Designing a minibinder against bacterial L-rhamnose mutarotase

A lone lysine stands out on one patch of bacterial L-rhamnose mutarotase, a positive charge among strands and loops that otherwise offer nonpolar and uncharged polar side chains. This patch is the target site for an 84-residue minibinder.

Target sequence: MKQAFVMQLKPGCEAQYRQRHDEIWPDLVVLLKDYGIADYHIYLQPQTLQLFAHCSVPDNFDGAALKQEAVMQRWWHSMSPLMATLPGSHEPLSIPLQPMFCLE

Starting binder sequence: GPRELLLRLRAEGDPDRFTNADAAELARAHQEDPNFLEKVFEEEGFEEDEKRYMRQLLSEANLQMQYAMSQGMSFEEAYRALAQ

In silico complex, binder last:
């Protein structure tokens, strides 16, 4: 099952955002793969600093459980100075995108 | 007003001073006139990196509004929630 969403990087944070992902925590990679997340790509629109992401998740994907994982929460806390977050939270502000076309 | 907001944000040039109330005002100005930024840029002679900065602030503001509206708020409700 495909998911896509848009997030927002803060001004001046492009290099740090890129570097943090170049140095992504091994424990986070293991966690995401254990939840079945695959083909995870993030793209930057450099004029607006929008971040467009998409990935594949399994039909039984438990996103609510993933959000409760300590490694996930620590990663979000570390990234939160670089990006817009949900109200009262360190979780990145994220708007789901509607699928419009798939070429098989 | 929203013109004066843009002039202040240009003078500050500091994303840490961009408040939720500023975001609400910027998003409302854009909703009322999608060409608002470009009109002020021409009238006030913004430089290219200043324009890019303002577009980044507007993008953040619009995304915050879009999130609130996705949770069931009207535009006016989202505006008030953000402006608090």
């Amino acid at each position: 099952m495909k998911q896509a969403f848009v997030m927002q990087l803060k001004p001046g944070c492009e290099a740090q955002y890129r570097q943090r992902h170049d140095e992504i925590w091994p424990d986070l990679v293991v966690l995401l793969k254990d939840y079945g997340i695959a083909d995870y790509h993030i793209y930057l629109q450099p004029q607006t600093l929008q971040l467009f992401a998409h990935c594949s998740v399994p039909d039984n994907f438990d996103g609510a459980a993933l959000k409760q994982e300590a490694v996930m929460q620590r990663w979000w806390h570390s990234m939160s100075p670089l990006m817009a977050t949900l109200p009262g939270s360190h979780e990145p502000l994220s708007i789901p995108l509607q699928p419009m076309f798939c070429l098989e | 007003g929203p013109r004066e907001l843009l002039l202040r944000l240009r003078a500050e040039g500091d994303p840490d001073r961009f408040t939720n109330a500023d975001a609400a005002e910027l998003a409302r100005a854009h909703q009322e006139d999608p060409n608002f930024l470009e009109k002020v840029f021409e009238e006030e002679g913004f430089e290219e990196d200043e324009k890019r900065y303002m577009r980044q602030l507007l993008s953040e503001a619009n995304l915050q509004m879009q999130y609130a509206m996705s949770q069931g708020m009207s535009f006016e409700e989202a505006y008030r929630a953000l402006a608090q």

The starting binder meets the site mainly through its fourth helix, where Y53, Q56, S59, E60, L63 and Y67 face the target and E60 pairs with that lysine, K10. All structures here are computed, and every statement about binding is a prediction from a modeled interface, not a measurement. Each variant is made from the best design so far and compared with it.

What happens with Q56F, which puts an aromatic ring in place of a helix 4 glutamine that rests against target T48 and L49?

Result: The mutation is predicted to impair binding severely, and the starting design stays. No reliable bound arrangement emerges. A rigid phenylalanine may be too bulky for this target loop, and it cannot hydrogen bond as glutamine can.

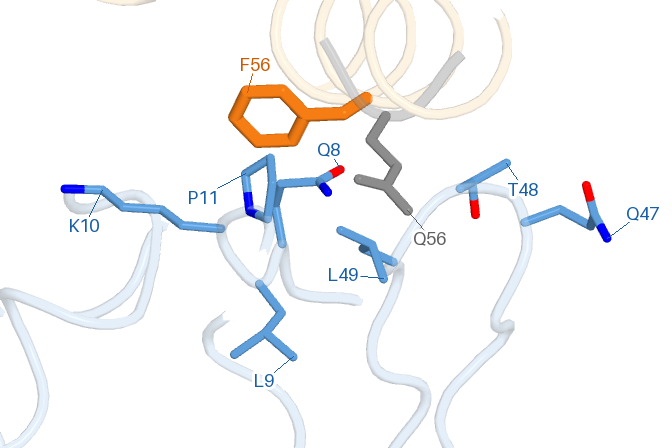
Q56F near target Q47, T48 and L49, with the old side chain in gray, the new one in orange and target residues in blue. These views use one predicted model apiece and draw its polar contacts as dashes; a bond that most other predictions lack is treated as absent in the text.

Binder Q64, also in helix 4, only grazes target L93. How does Q64P fare?

Result: This variant scores far below the starting design and cannot be placed on the target with confidence. Proline lacks the backbone hydrogen that a helix needs for its hydrogen bonds, so it probably distorts the helix carrying most of the interface.

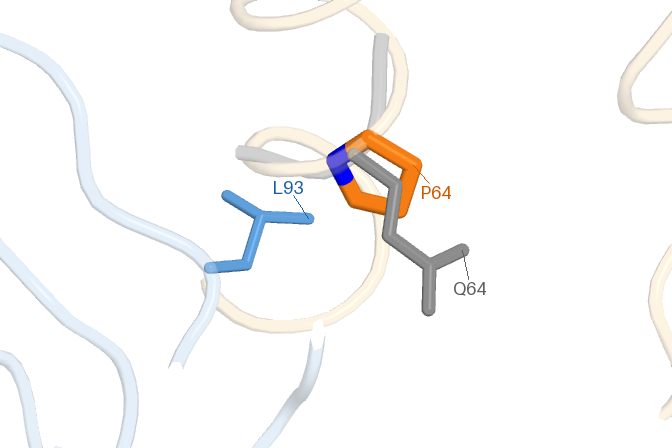
Q64P beside target L93.

What does L63F do, enlarging a helix 4 leucine that lies against target M7, Q8 and L93?

Result: It is predicted to bind more weakly, so leucine stays. The ring keeps those partners and adds target V6, A84 and I95, but binder Q56 loses its packing with target T48, and binder Y67 with target P87. The larger side chain may gain its contacts by nudging the rest of the helix out of place.

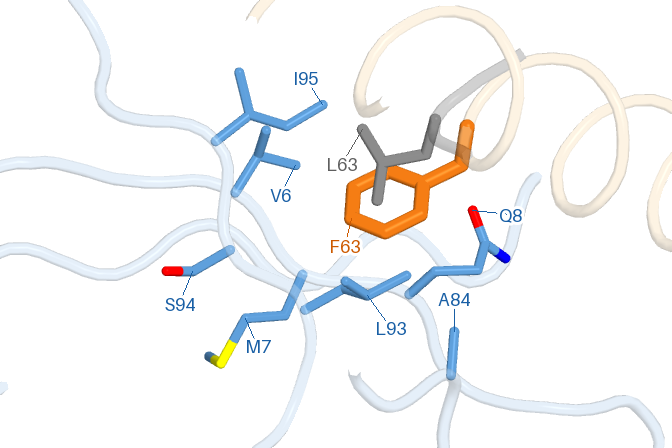
L63F among target V6, M7, Q8, A84, L93 and I95.

What about Q66M, at a helix 4 glutamine that just brushes target I95?

Result: The change is expected to hurt and is dropped. The binder's placement becomes uncertain. Methionine would seem a reasonable neighbor for isoleucine, and the faint original contact does not explain the loss.

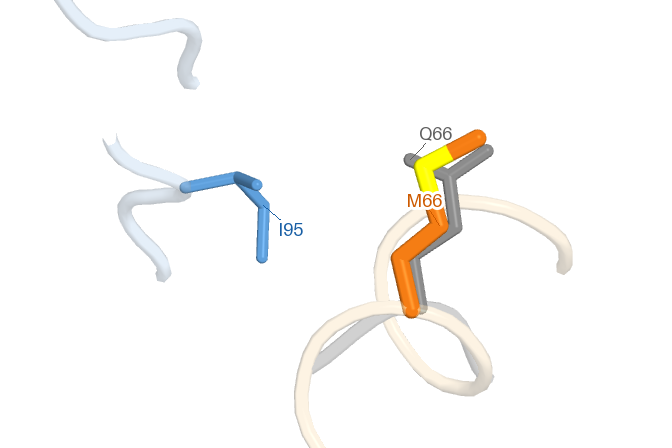
Q66M beside target I95.

How does Q64Y fare, putting tyrosine where the helix 4 glutamine hardly reaches target L93?

Result: It is predicted to improve binding and becomes the best design so far. Binder Y64 packs against target A84 and L93 and hydrogen bonds to the backbone of T85. Tyrosine likely suits this spot because its ring covers nonpolar surface while its hydroxyl can reach the loop's backbone.

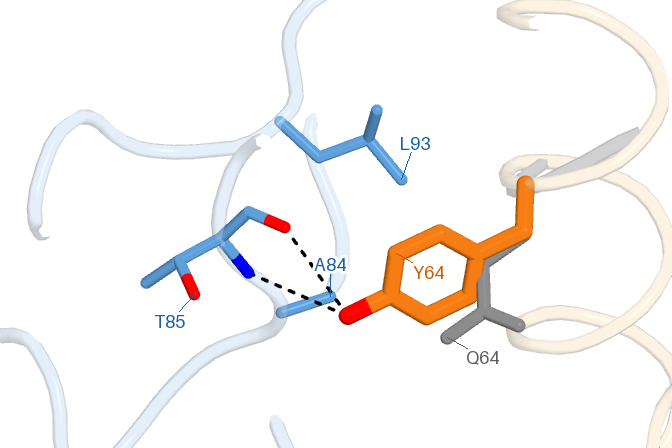
Q64Y with target A84, T85 and L93.

Binder E32 sits in helix 2 and has no lasting contact with the target. What comes of E32A?

Result: The mutation is predicted to be harmless but no real help, and it is not kept. Alanine makes no steady contact either, which probably explains the indifference. Binder S59 picks up packing against target T48, with no evident benefit.

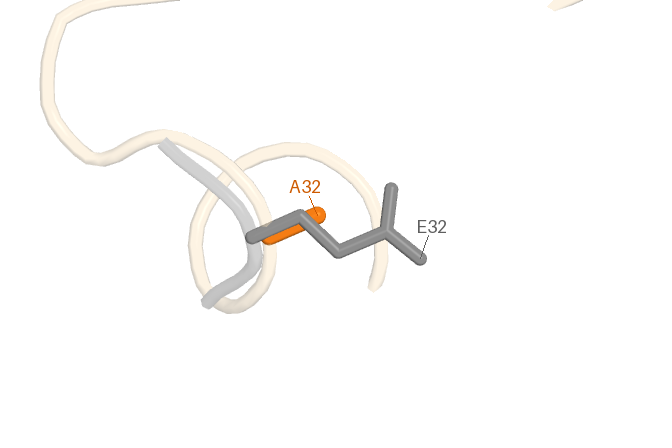
E32A, with no target residue near enough to be drawn.

What follows from S59Q, which lengthens a helix 4 serine that hydrogen bonds to target Q8?

Result: The variant is predicted to bind far more weakly, and serine stays. The model finds no convincing complex. Glutamine can also hydrogen bond, but it may be too long for a gap that serine spans neatly.

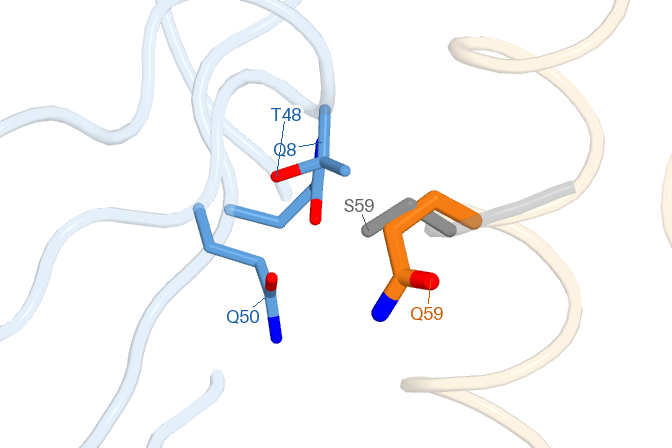
S59Q near target Q8, T48 and Q50.

In the best design so far, binder L63 touches target M7, Q8, L93 and I95. What is the effect of L63D?

Result: It is predicted to be very harmful and is discarded. No dependable binding position remains. The likely cost is twofold: leucine's nonpolar packing is lost, and a negative charge faces a largely hydrophobic surface.

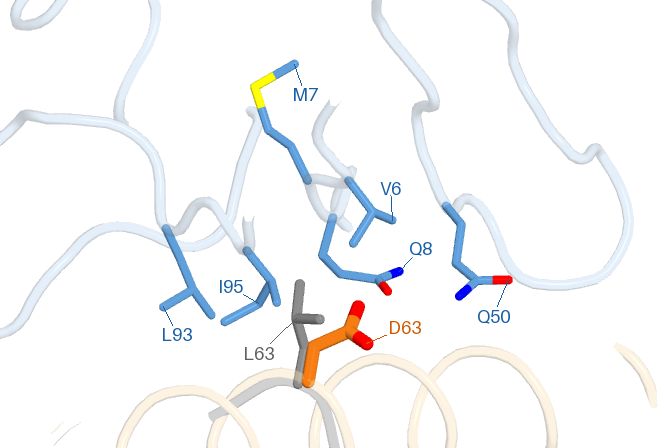
L63D laid onto the earlier design's pose, with target M7, Q8, L93 and I95.

Binder P15 lies in a loop and leans on target P11. How does P15F compare?

Result: It scores below the best design so far, so proline stays. Phenylalanine holds no steady contact with the target, although elsewhere binder R55 gains a hydrogen bond to target Q47 and binder E60 gains packing with target A84. Proline's rigid ring may hold the loop in a shape that meets target P11.

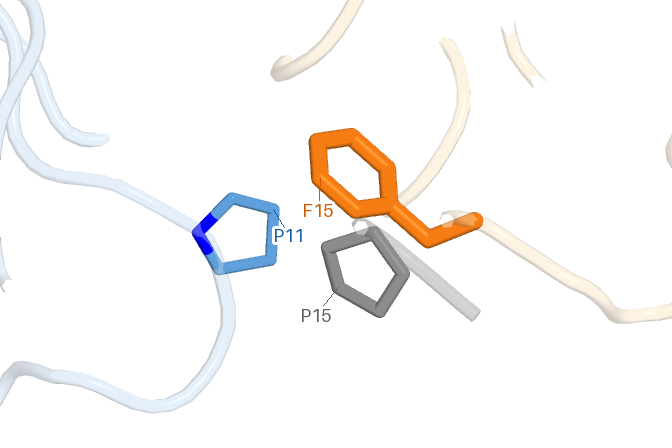
P15F and target P11.

What does E60D do, shortening the helix 4 glutamate that packs against target Q8 and forms a salt bridge with target K10?

Result: This is expected to hurt greatly and is not kept. The binder no longer settles into a trustworthy pose. Aspartate has the same charge with one carbon less, which suggests that reach matters here, both for meeting the lysine and for lying along target Q8.

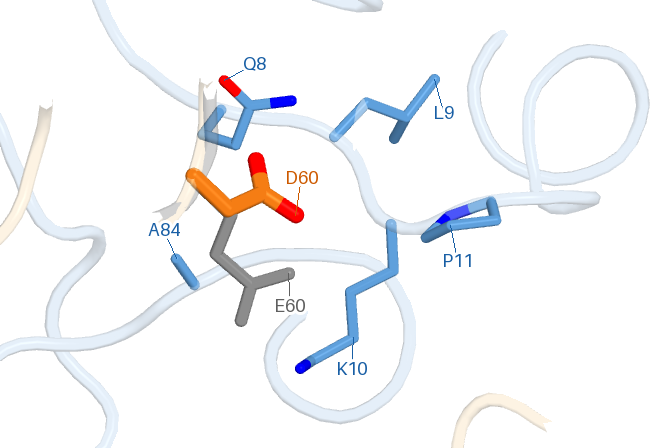
E60D laid onto the earlier design's pose, with target Q8, K10 and A84.

Binder R52, in helix 4, rests on target Q47. What happens with R52F?

Result: The mutation is predicted to impair binding and is set aside. Phenylalanine still lies against target Q47, so the contacts give no clear reason. A rigid ring may suit this polar neighbor less well than a flexible chain does.

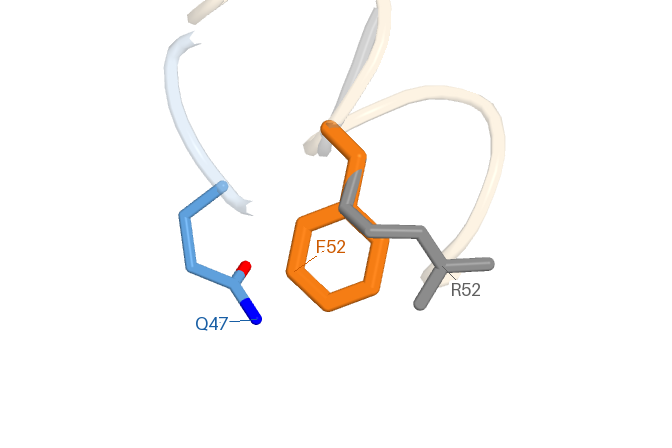
R52F beside target Q47.

What about R52L together with A68L? Both sit in helix 4, where the arginine touches target Q47 and the alanine has no regular partner on the target.

Result: The pair is predicted to be helpful, and both mutations join Q64Y in the best design so far. Binder L52 keeps the contact with target Q47, L68 makes no steady contact, and binder E60 gains packing against target A84. The leucines may subtly adjust how the helix sits, but neither can be given the credit alone.

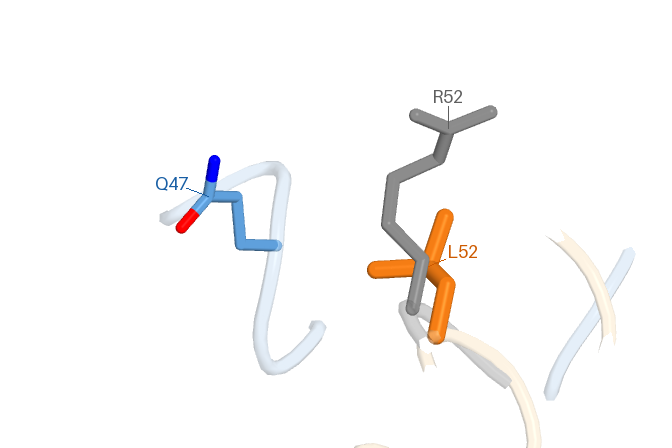
R52L beside target Q47.

Binder E60 now touches target Q8 and A84 as well as pairing with K10. How does E60H fare?

Result: The variant is predicted to bind more weakly, and glutamate stays. Histidine preserves the packing but loses the salt bridge, while binder Y64 trades its contact with target A84 for one with P87. Taken with E60D, this suggests that the position needs both negative charge and sufficient length.

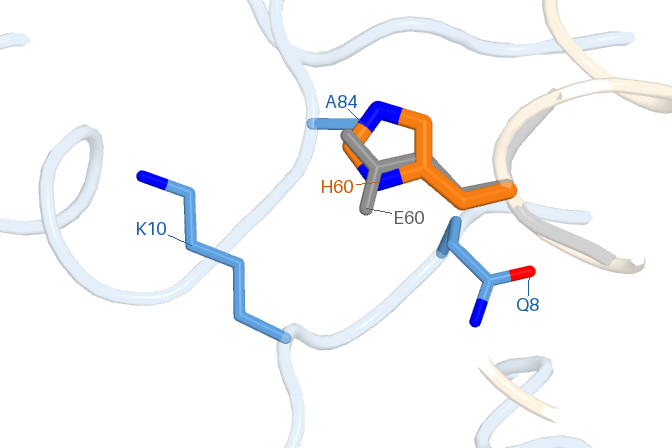
E60H with target Q8, K10 and A84.

What comes of L52K, which returns a positive charge to the spot where the binder's leucine lies against target Q47?

Result: It scores about level with the best design so far, and leucine is retained. Lysine only skims target P46 and Q47. Close packing by leucine therefore seems unnecessary here, a further reason not to assign the earlier gain to R52L alone.

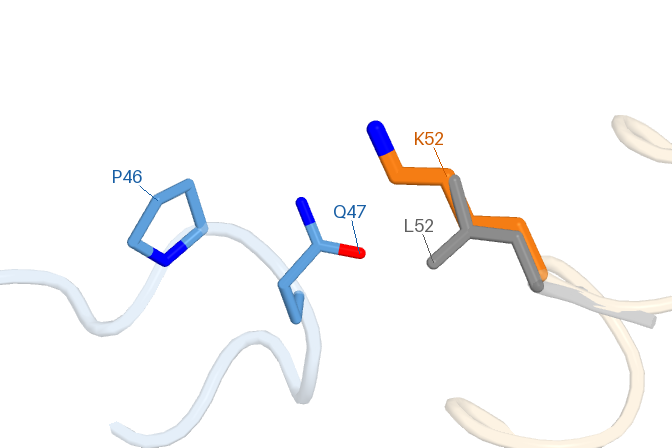
L52K near target P46 and Q47.

How do L52F and Q56M do together, replacing the helix 4 leucine on target Q47 and the glutamine on target T48 and L49?

Result: The combination is predicted to impair binding severely, and neither mutation is kept. The model cannot settle on a bound structure. Phenylalanine at 52 and replacement of the glutamine at 56 each fare poorly in earlier variants, so both may contribute, but their shares cannot be separated.

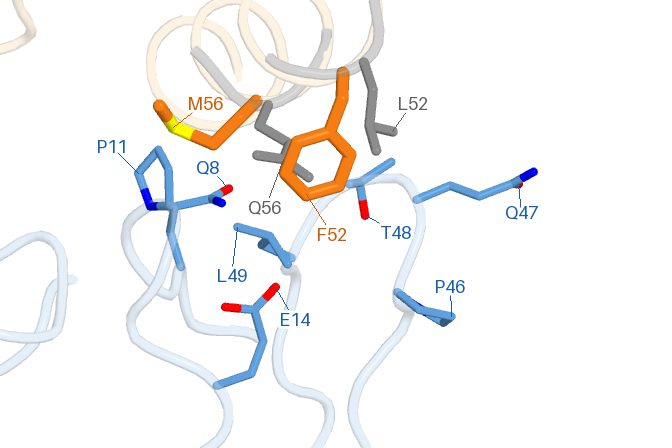
L52F and Q56M near target P46, Q47, T48 and L49.

Binder N20, in helix 2, makes no consistent contact with the target. What does N20L do?

Result: This variant is predicted to bind more tightly and becomes the best design so far. Leucine itself only brushes target P87, but binder L57 now packs against target P11, and binder Y64 against P87. The benefit may be indirect, with a nonpolar, helix-friendly residue helping to seat helix 4 on the target.

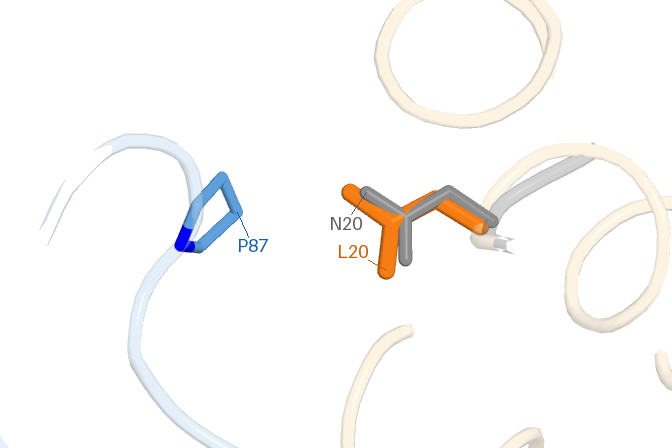
N20L beside target P87.

The best design overall carries N20L, R52L, Q64Y and A68L. It is predicted to bind far more tightly than the starting design, and its interface is modeled with confidence.

Final binder sequence: GPRELLLRLRAEGDPDRFTLADAAELARAHQEDPNFLEKVFEEEGFEEDEKLYMRQLLSEANLYMQYLMSQGMSFEEAYRALAQ

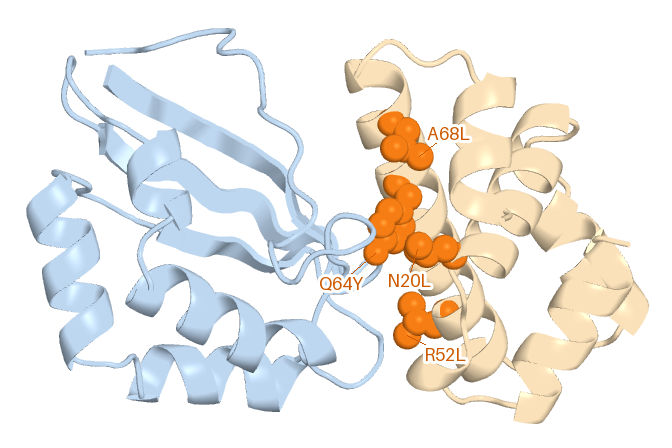
The whole final complex, with the target in pale blue, the binder in pale orange and the side chains that differ from the start as orange spheres.

So what does this target want from a binder? The predictions favor an unbroken helix that offers closely fitted polar side chains followed by a nonpolar stretch. In the polar part, glutamine at binder position 56 lies on target T48 and L49 and hydrogen bonds to the backbone of Q47. A small serine at 59 hydrogen bonds to target Q8, and glutamate at 60 has the charge and length to pair with target K10. In the nonpolar part, leucine at 63 covers target M7, Q8, L93 and I95, while tyrosine at 64 lies against target A84, T85, P87 and L93 and hydrogen bonds to the T85 backbone.

Around this core, the predictions favor proline at binder position 15 against target P11, and leucine at 20 near target P87. Position 52 accepts leucine or lysine, at least alongside leucine at 68. Binder Y53 and L57 also meet target P11, and Y67 meets target L86, L93 and I95, though alternatives at those positions are untested.

The predictions argue against proline at 64, phenylalanine at 15, 52, 56 or 63, aspartate at 63, glutamine at 59, methionine at 66, and a shorter or uncharged residue in place of glutamate at 60. In these models, added bulk pays off at some positions with little or no contact to begin with, but not where a side chain already fits against the target.